The target is PraB, an alkane oxidation protein activator from Pseudomonas. The site combines loops with parts of strands and a short helical stretch, and it offers many nonpolar side chains alongside exposed backbone. The binder is a helical miniprotein of 90 residues that meets it with its second and third helices.

Target sequence: MGSLLRRVASTLLLTSGVGVGSVALAAEFSPAGPFTSAAGTLTIRTPSTFGSPLTCGLTVAGNVSAFTGVHINTFSITGPGFCSLLKTTVLGWRVNAFSPTSALVDDVGFSITIPPATHCGPNQIYASWNYASHQLTVFNQALSGNCTLERMELTLPTLSIAN

Starting binder sequence: NEEEEEKKKLRKEFKKLAKKVAKLLEKLAERNAKKKEKDEALEEELRHLRINLKVFKDHFADAKDAKDMKQLVGMLRGMLEYVERIEAAQ

Folding the sequences together gives this model.
Amino acid sequence: MGSLLRRVASTLLLTSGVGVGSVALAAEFSPAGPFTSAAGTLTIRTPSTFGSPLTCGLTVAGNVSAFTGVHINTFSITGPGFCSLLKTTVLGWRVNAFSPTSALVDDVGFSITIPPATHCGPNQIYASWNYASHQLTVFNQALSGNCTLERMELTLPTLSIAN
Amino acid sequence: NEEEEEKKKLRKEFKKLAKKVAKLLEKLAERNAKKKEKDEALEEELRHLRINLKVFKDHFADAKDAKDMKQLVGMLRGMLEYVERIEAAQ
């Protein structure tokens, strides 16, 4: 009998049903499972580039977890010259759908180890989602360490945002 | 062709900027060495800037197209402006 009363009481504490209903309608990336991006790009301004833009190729891979969102844990930064010096500083980024057309990306960071060293982030950034092209696009997001992620474009062809 | 003309321009500009940066770094290093109390943080920063100038030179020597050369010229122009701000703060 005590466990039934606790279950009713817990349900009653959640009787702010408006909140529960709102959570149930939250946007989420799908389907669950592994993914790899198509060839993408990033453009970043850093102390090591003295505020000049550096444009590199970017591909990512990761896993979609039901409930906790998109986890990016593999990064390939490509391109000539200075792009070989650009590394990610956090072992994983998390992409959480914010609306059908937007996402928040957590733990975004970069480094360039040649002096003067660059340590951008980690920060949360805003991204647009295009459901027709399956593209995340980031524009002009400030990162700590005097960095600006001027543009990032990632195409995730197998992913969608569902309600 | 048009790209080869642009590359020639970019090589000239890069050399000019690199000479300006190197000269200013040497000037600042000499000035710092003559201080009654040497600025250790500045000395380290000047050493790092000389390393970065070498990195820019090496990547420019390897650059194959005008787009990459433009990017490196832009970064080197940024370095010159940065070093000029250091000079002005002295």

All structures and effects on binding described here are computed, and none has been measured. Every substitution is in the binder, and each trial is compared with the current lead, the best design up to that point.

What happens with L49→F, in the second helix? It is predicted to be very damaging, and the starting design remains the current lead. The binder's leucine rests against the target's F50, but with phenylalanine no bound arrangement can be modelled reliably. A rigid ring may be too bulky for this spot.

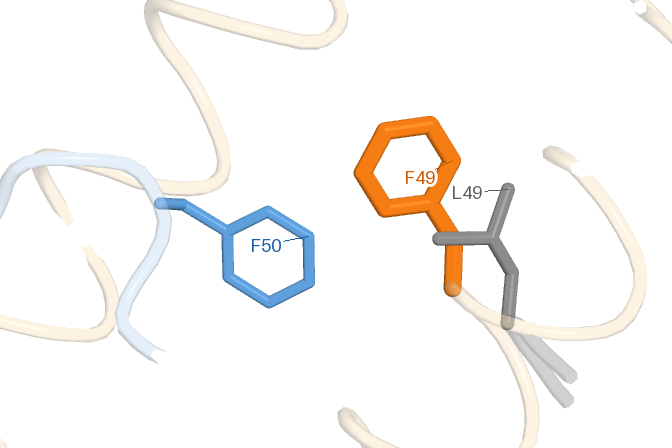
L49→F beside the target's F50, with the old side chain gray, the new one orange and the target blue. Only one of the repeated predictions is pictured each time, with dashes for its possible hydrogen bonds; some don't hold up in repeat predictions, and the text doesn't count them.

How does M79→Q fare in the third helix? The design is predicted to bind better and becomes the current lead. Glutamine has a similar reach to methionine, with a polar tip, and still touches the target's F50. Elsewhere, the binder's I51 gains contact with the target's P115, while its G74 loses a backbone hydrogen bond to the target's S52. These shifts do not clearly explain the gain.

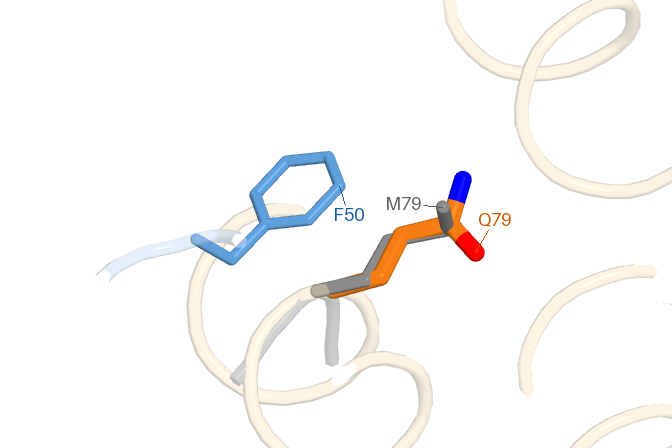
M79→Q next to the target's F50.

What comes of F56→Q + Q71→R + Y82→W? The combination is computed to be strongly unfavorable. Beforehand, the binder's F56 lies against the target's F50 and F82, its Q71 hydrogen-bonds to the backbone of the target's T55, and its Y82 also meets F50. Afterward there is no dependable model of the complex, so the harm cannot be traced to any one substitution.

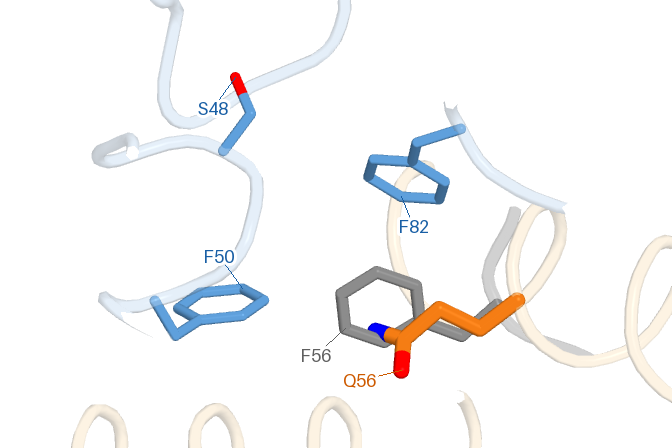
F56→Q with the target's S48, F50 and F82.

And N52→H, in the second helix? This substitution is predicted to be advantageous and is carried forward. Asparagine touches the target's F50, P115 and P116 and hydrogen-bonds to the P115 backbone. Histidine keeps that bond and the F50 contact, adds a bond to the backbone of the target's S48, and packs against S48 and I114. Its ring probably helps by bridging two target loops, although the binder's M75 loses touch with the target's L54.

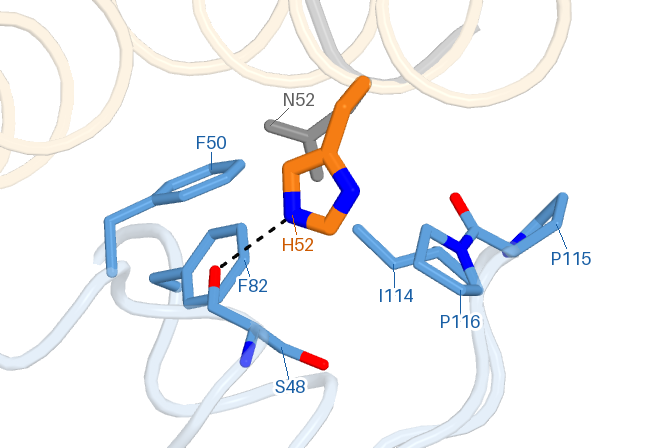
N52→H among the target's S48, F50, I114 and P115.

What is the effect of I51→Y + H59→L + Q71→D? The design is predicted to bind worse. Tyrosine 51 extends from the target's P115 to I114. Leucine 59 stays against the target's G81 and F82 but gives up histidine's bond to the G81 backbone and its contact with L85. Aspartate 71 makes no lasting contact, whereas glutamine meets the target's L54 and bonds to the T55 backbone. The losses at either position could outweigh tyrosine's added reach.

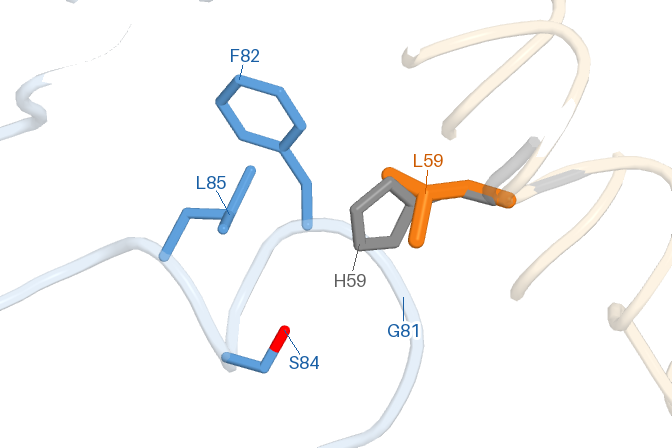
H59→L near the target's G81, F82 and L85.

What does Q71→D do on its own? It is predicted to be very harmful. Aspartate only grazes the target's T55, losing both the backbone hydrogen bond and the packing on L54, and the binder's H59 slips off the target's F82. A shorter, charged side chain that cannot donate a hydrogen bond seems a poor fit beside this strand. The preceding combination suffers less, so its other substitutions may partly compensate.

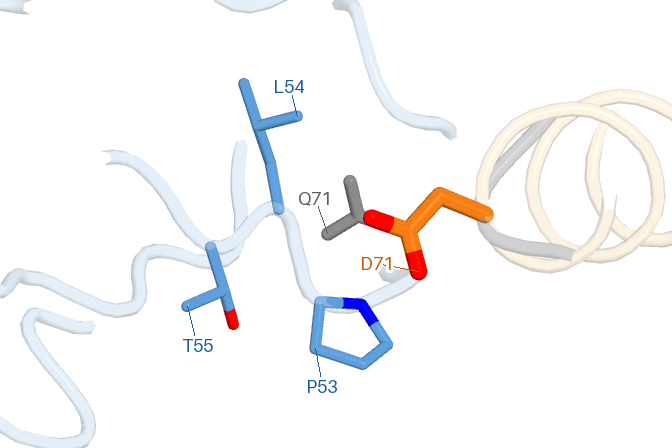
Q71→D beside the target's P53, L54 and T55.

How does the binder respond to H48→E + H59→F? The pair is predicted to be helpful and gives the new current lead. Glutamate 48 keeps the target's P115 but lets go of P116. Phenylalanine 59 covers the target's G81, F82 and L85 without histidine's hydrogen bond, and the binder's H52 and V55 gain contact with that same F82. A nonpolar ring plausibly suits this greasy patch, though the two substitutions share the result.

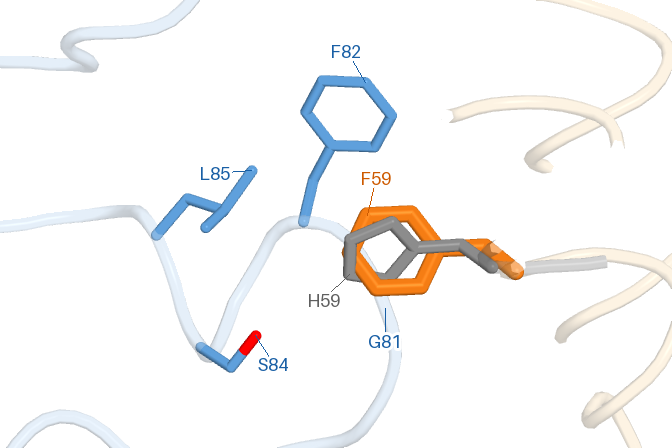
H59→F against the target's G81, F82 and L85.

Does K9→A, in the first helix, make a difference? It is predicted to be harmless, with no real gain, so the current lead stands. Neither lysine nor alanine is in sustained contact with the target, and alanine sits comfortably in a helix.

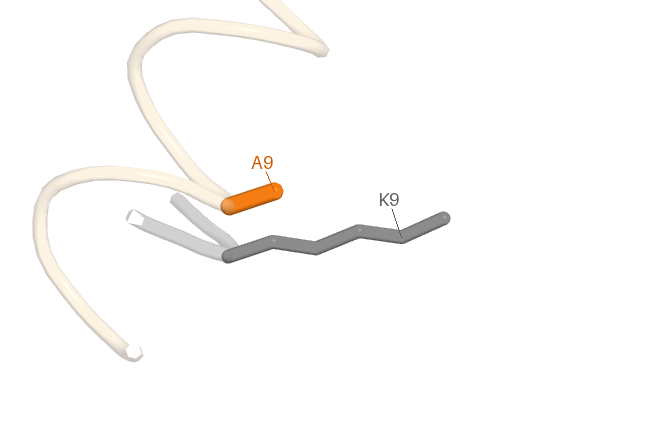
K9→A, with no target residue near enough to be drawn.

What about H52→L + Y82→I? Together they are predicted to be severely damaging. Leucine 52 touches the target's F50, F82, I114 and P116, but loses S48 and P115 along with the hydrogen bonds to their backbones. The binder's isoleucine 82 still reaches the target's F50, though without a ring. The binder's L72 and M75 also lose the target's F82 and S52, respectively. Either substitution, or their pairing, could be responsible.

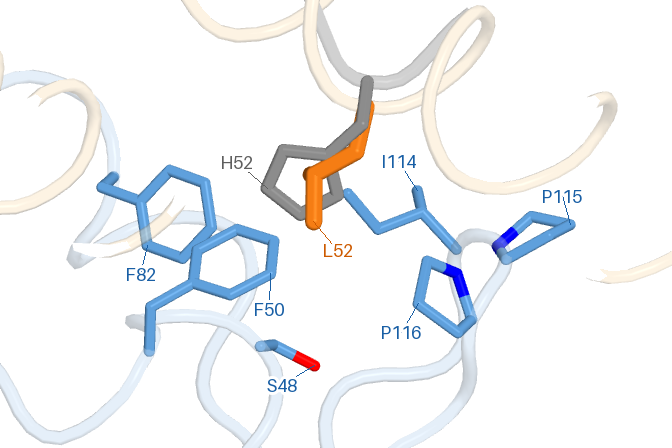
H52→L amid the target's S48, F50, F82, I114, P115 and P116.

Where does F59→M leave the design? It is predicted to bind worse. Methionine touches the same target residues, G81, F82 and L85, while the binder's L72 loses contact with the target's F82. A flat, rigid ring probably fills this patch better than a flexible chain, so reaching the same neighbors need not mean packing equally well.

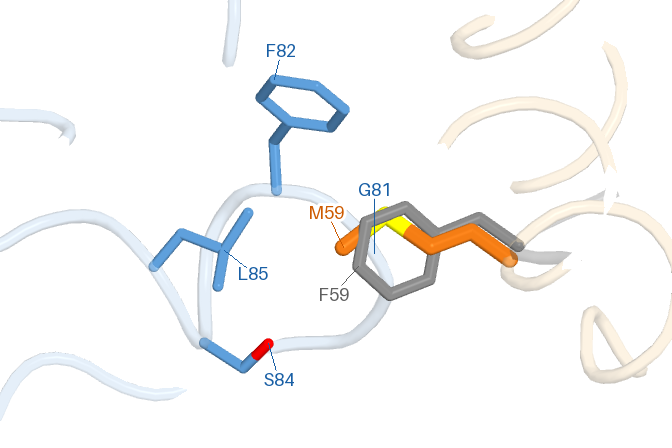
F59→M by the target's G81, F82 and L85.

What does E48→V change? The substitution is predicted to be tolerated, leaving the current lead in place. Valine touches the target's P116 as well as the P115 that glutamate meets, but the binder's H52, V55 and L72 all lose the target's F82. These shifts may offset one another.

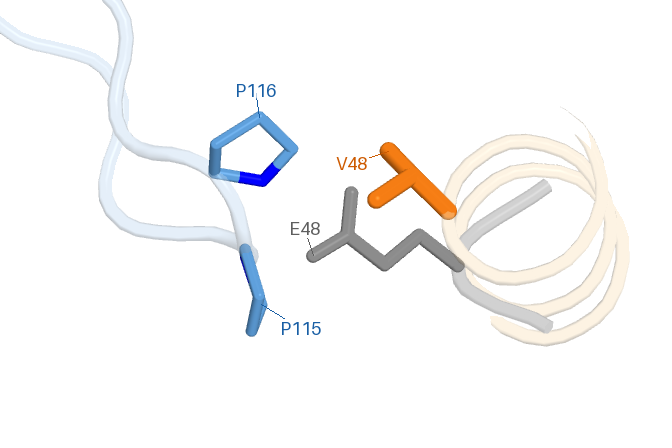
E48→V alongside the target's P115 and P116.

How do F56→R + Y82→F work out? They are computed to be unfavorable. The binder's F56 packs on the target's F50 and F82, whereas arginine merely brushes F50. At binder position 82, phenylalanine preserves tyrosine's contact with F50. The binder's V55 and M75 also lose target contacts. Putting a charge beside two aromatic rings in place of close packing is the likelier cause, although it is not tested alone.

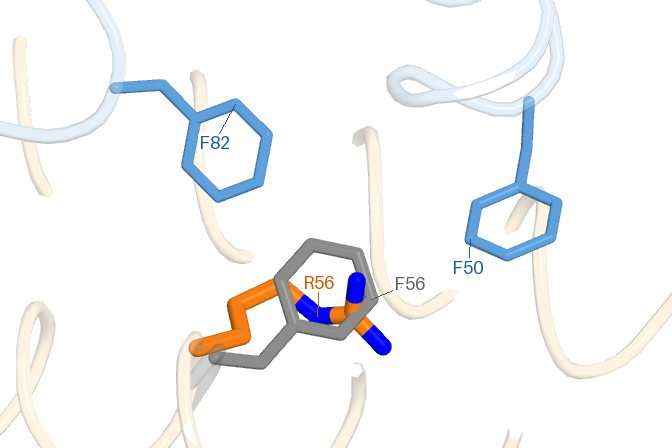
F56→R near the target's F50 and F82.

And if the substitution is E48→N? Its predicted effect is neutral, and glutamate stays. Asparagine rests on the target's P115 just as glutamate does. Since acidic, uncharged polar and nonpolar side chains all fare alike, this position appears to ask for little in particular.

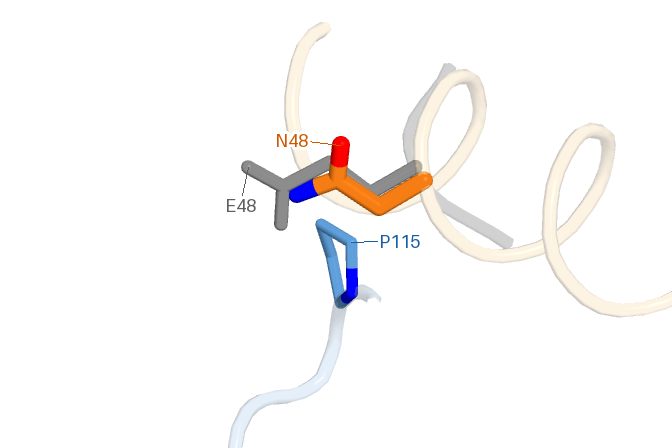
E48→N next to the target's P115.

What follows from L49→M + H52→Y + L72→I? The set is predicted to be tolerated but brings no advantage, and it is not kept. Methionine 49 preserves the contact with the target's F50. Tyrosine 52 hydrogen-bonds to the target's S48 and packs on S48, F50 and I114, but loses F82 and both prolines. Isoleucine 72 drops leucine's contact with the target's F82. Histidine's exact bonding pattern therefore seems replaceable, at least in this company.

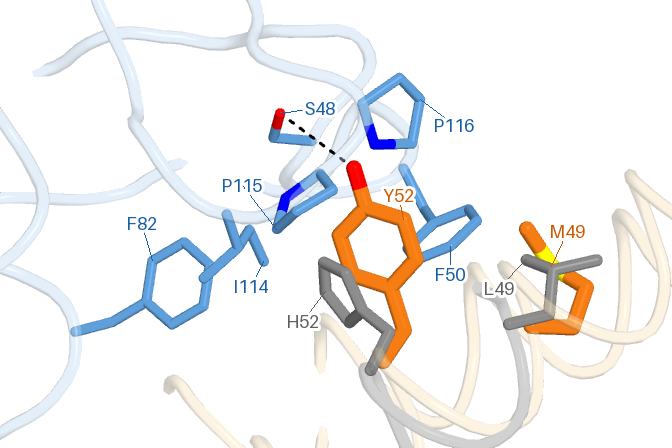
H52→Y and L49→M, with the target's S48, F50, I114 and P115.

How does Q79→Y turn out? The design is predicted to bind much worse. Tyrosine touches the target's F50, as glutamine does, so the contacts offer no explanation. One possibility is that a bulky ring crowds a space that accepts the slimmer glutamine and methionine.

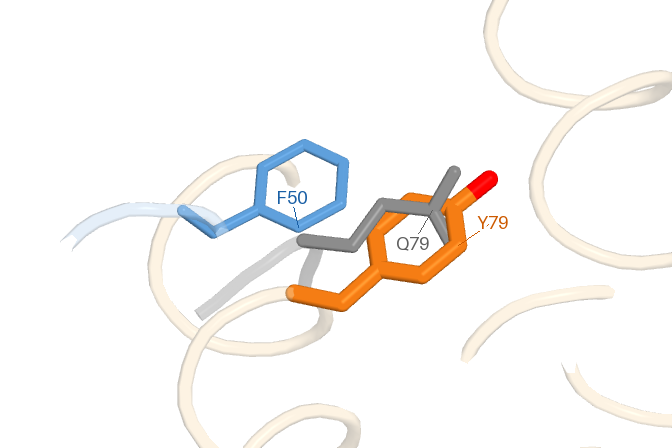
Q79→Y beside the target's F50.

What results from D68→Y, in the third helix? It is computed to be favorable and joins the current lead. Aspartate touches only the target's P80. Tyrosine keeps that contact, packs on the target's F82 and hydrogen-bonds to its backbone, probably profiting from a long ring tipped with a hydroxyl. The binder's Q71 gains a further bond to the target's T55, although the binder's H52 and L72 lose the target's F82.

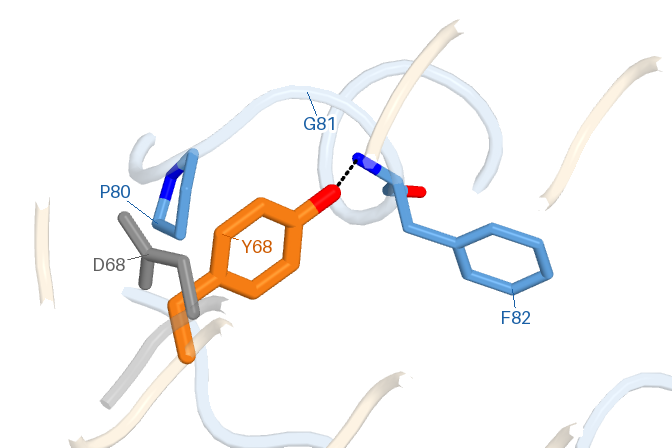
D68→Y with the target's P80, G81 and F82.

What is the outcome of F59→L + Q71→F? The pair is predicted to be highly damaging. Leucine 59 again falls short of the target's L85. Phenylalanine 71 touches the target's P53, L54 and F82 but forfeits glutamine's hydrogen bonds to T55. The binder's V55 and F56 lose the target's F82, and its M75 loses L54. New nonpolar contacts apparently cannot make up for all this, and both substitutions may contribute.

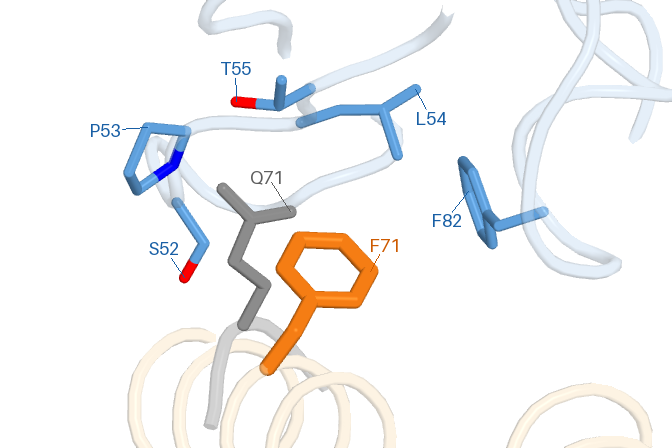
Q71→F among the target's P53, L54, T55 and F82.

What do E6→A + H52→I + K67→F bring? They are predicted to be advantageous, and all three are kept. Binder position 6 has no stable target contact before or after. Isoleucine 52 gives up histidine's backbone bonds and nestles against the target's F50, F82, I114 and P116, while the binder's I51 picks up P115. Phenylalanine 67 packs on the target's T55, which lysine only skims.

Added nonpolar packing may explain the gain, but no single substitution can be credited. Leucine 52 reaches the same target residues in a design predicted to be much poorer, so side-chain shape or the accompanying substitutions probably matter.

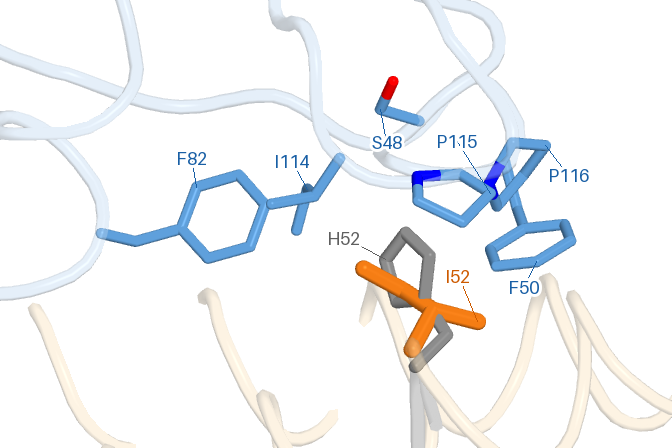
H52→I amid the target's F50, F82, I114 and P116.

This design is the best overall. It is predicted to bind far better than the start, with a confidently modelled interface, and carries E6→A + H48→E + N52→I + H59→F + K67→F + D68→Y + M79→Q.

Final binder sequence: NEEEEAKKKLRKEFKKLAKKVAKLLEKLAERNAKKKEKDEALEEELRELRIILKVFKDFFADAKDAFYMKQLVGMLRGQLEYVERIEAAQ

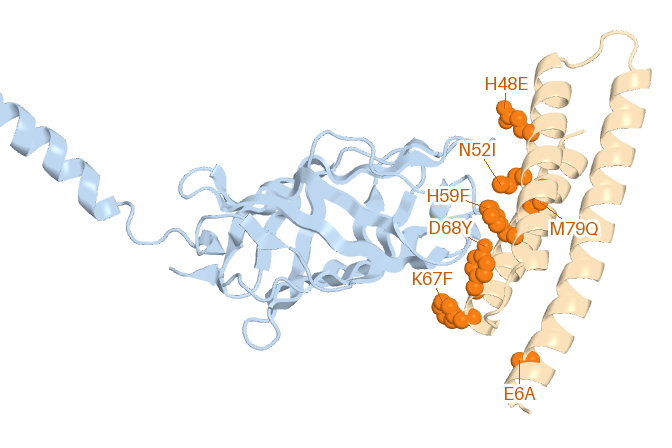
The final complex, with the target pale blue, the binder pale orange and the side chains that differ from the start as orange spheres.

What, then, does PraB want from a binder? The predictions favor close, largely nonpolar packing around the target's F50 and F82, supplied by binder residues L49, I52, V55, F56, F59, M75 and Y82. Binder position 59 prefers phenylalanine to methionine, and position 52 can take histidine or, in suitable combinations, tyrosine or isoleucine. Polar groups are favored where they find partners: the binder's Y68 bonds to the backbone of the target's F82, and its Q71 bonds to the target's T55, against which the binder's F67 also packs. Glutamine is the best residue tried at binder position 79, while position 48 is permissive.

The predictions argue against large rings at binder positions 49 and 79 and against aspartate at 71. Less firmly, because the evidence comes from combined substitutions, they discourage polar or charged residues at 56, leucine at 59, arginine or phenylalanine at 71, and replacing the binder's Y82.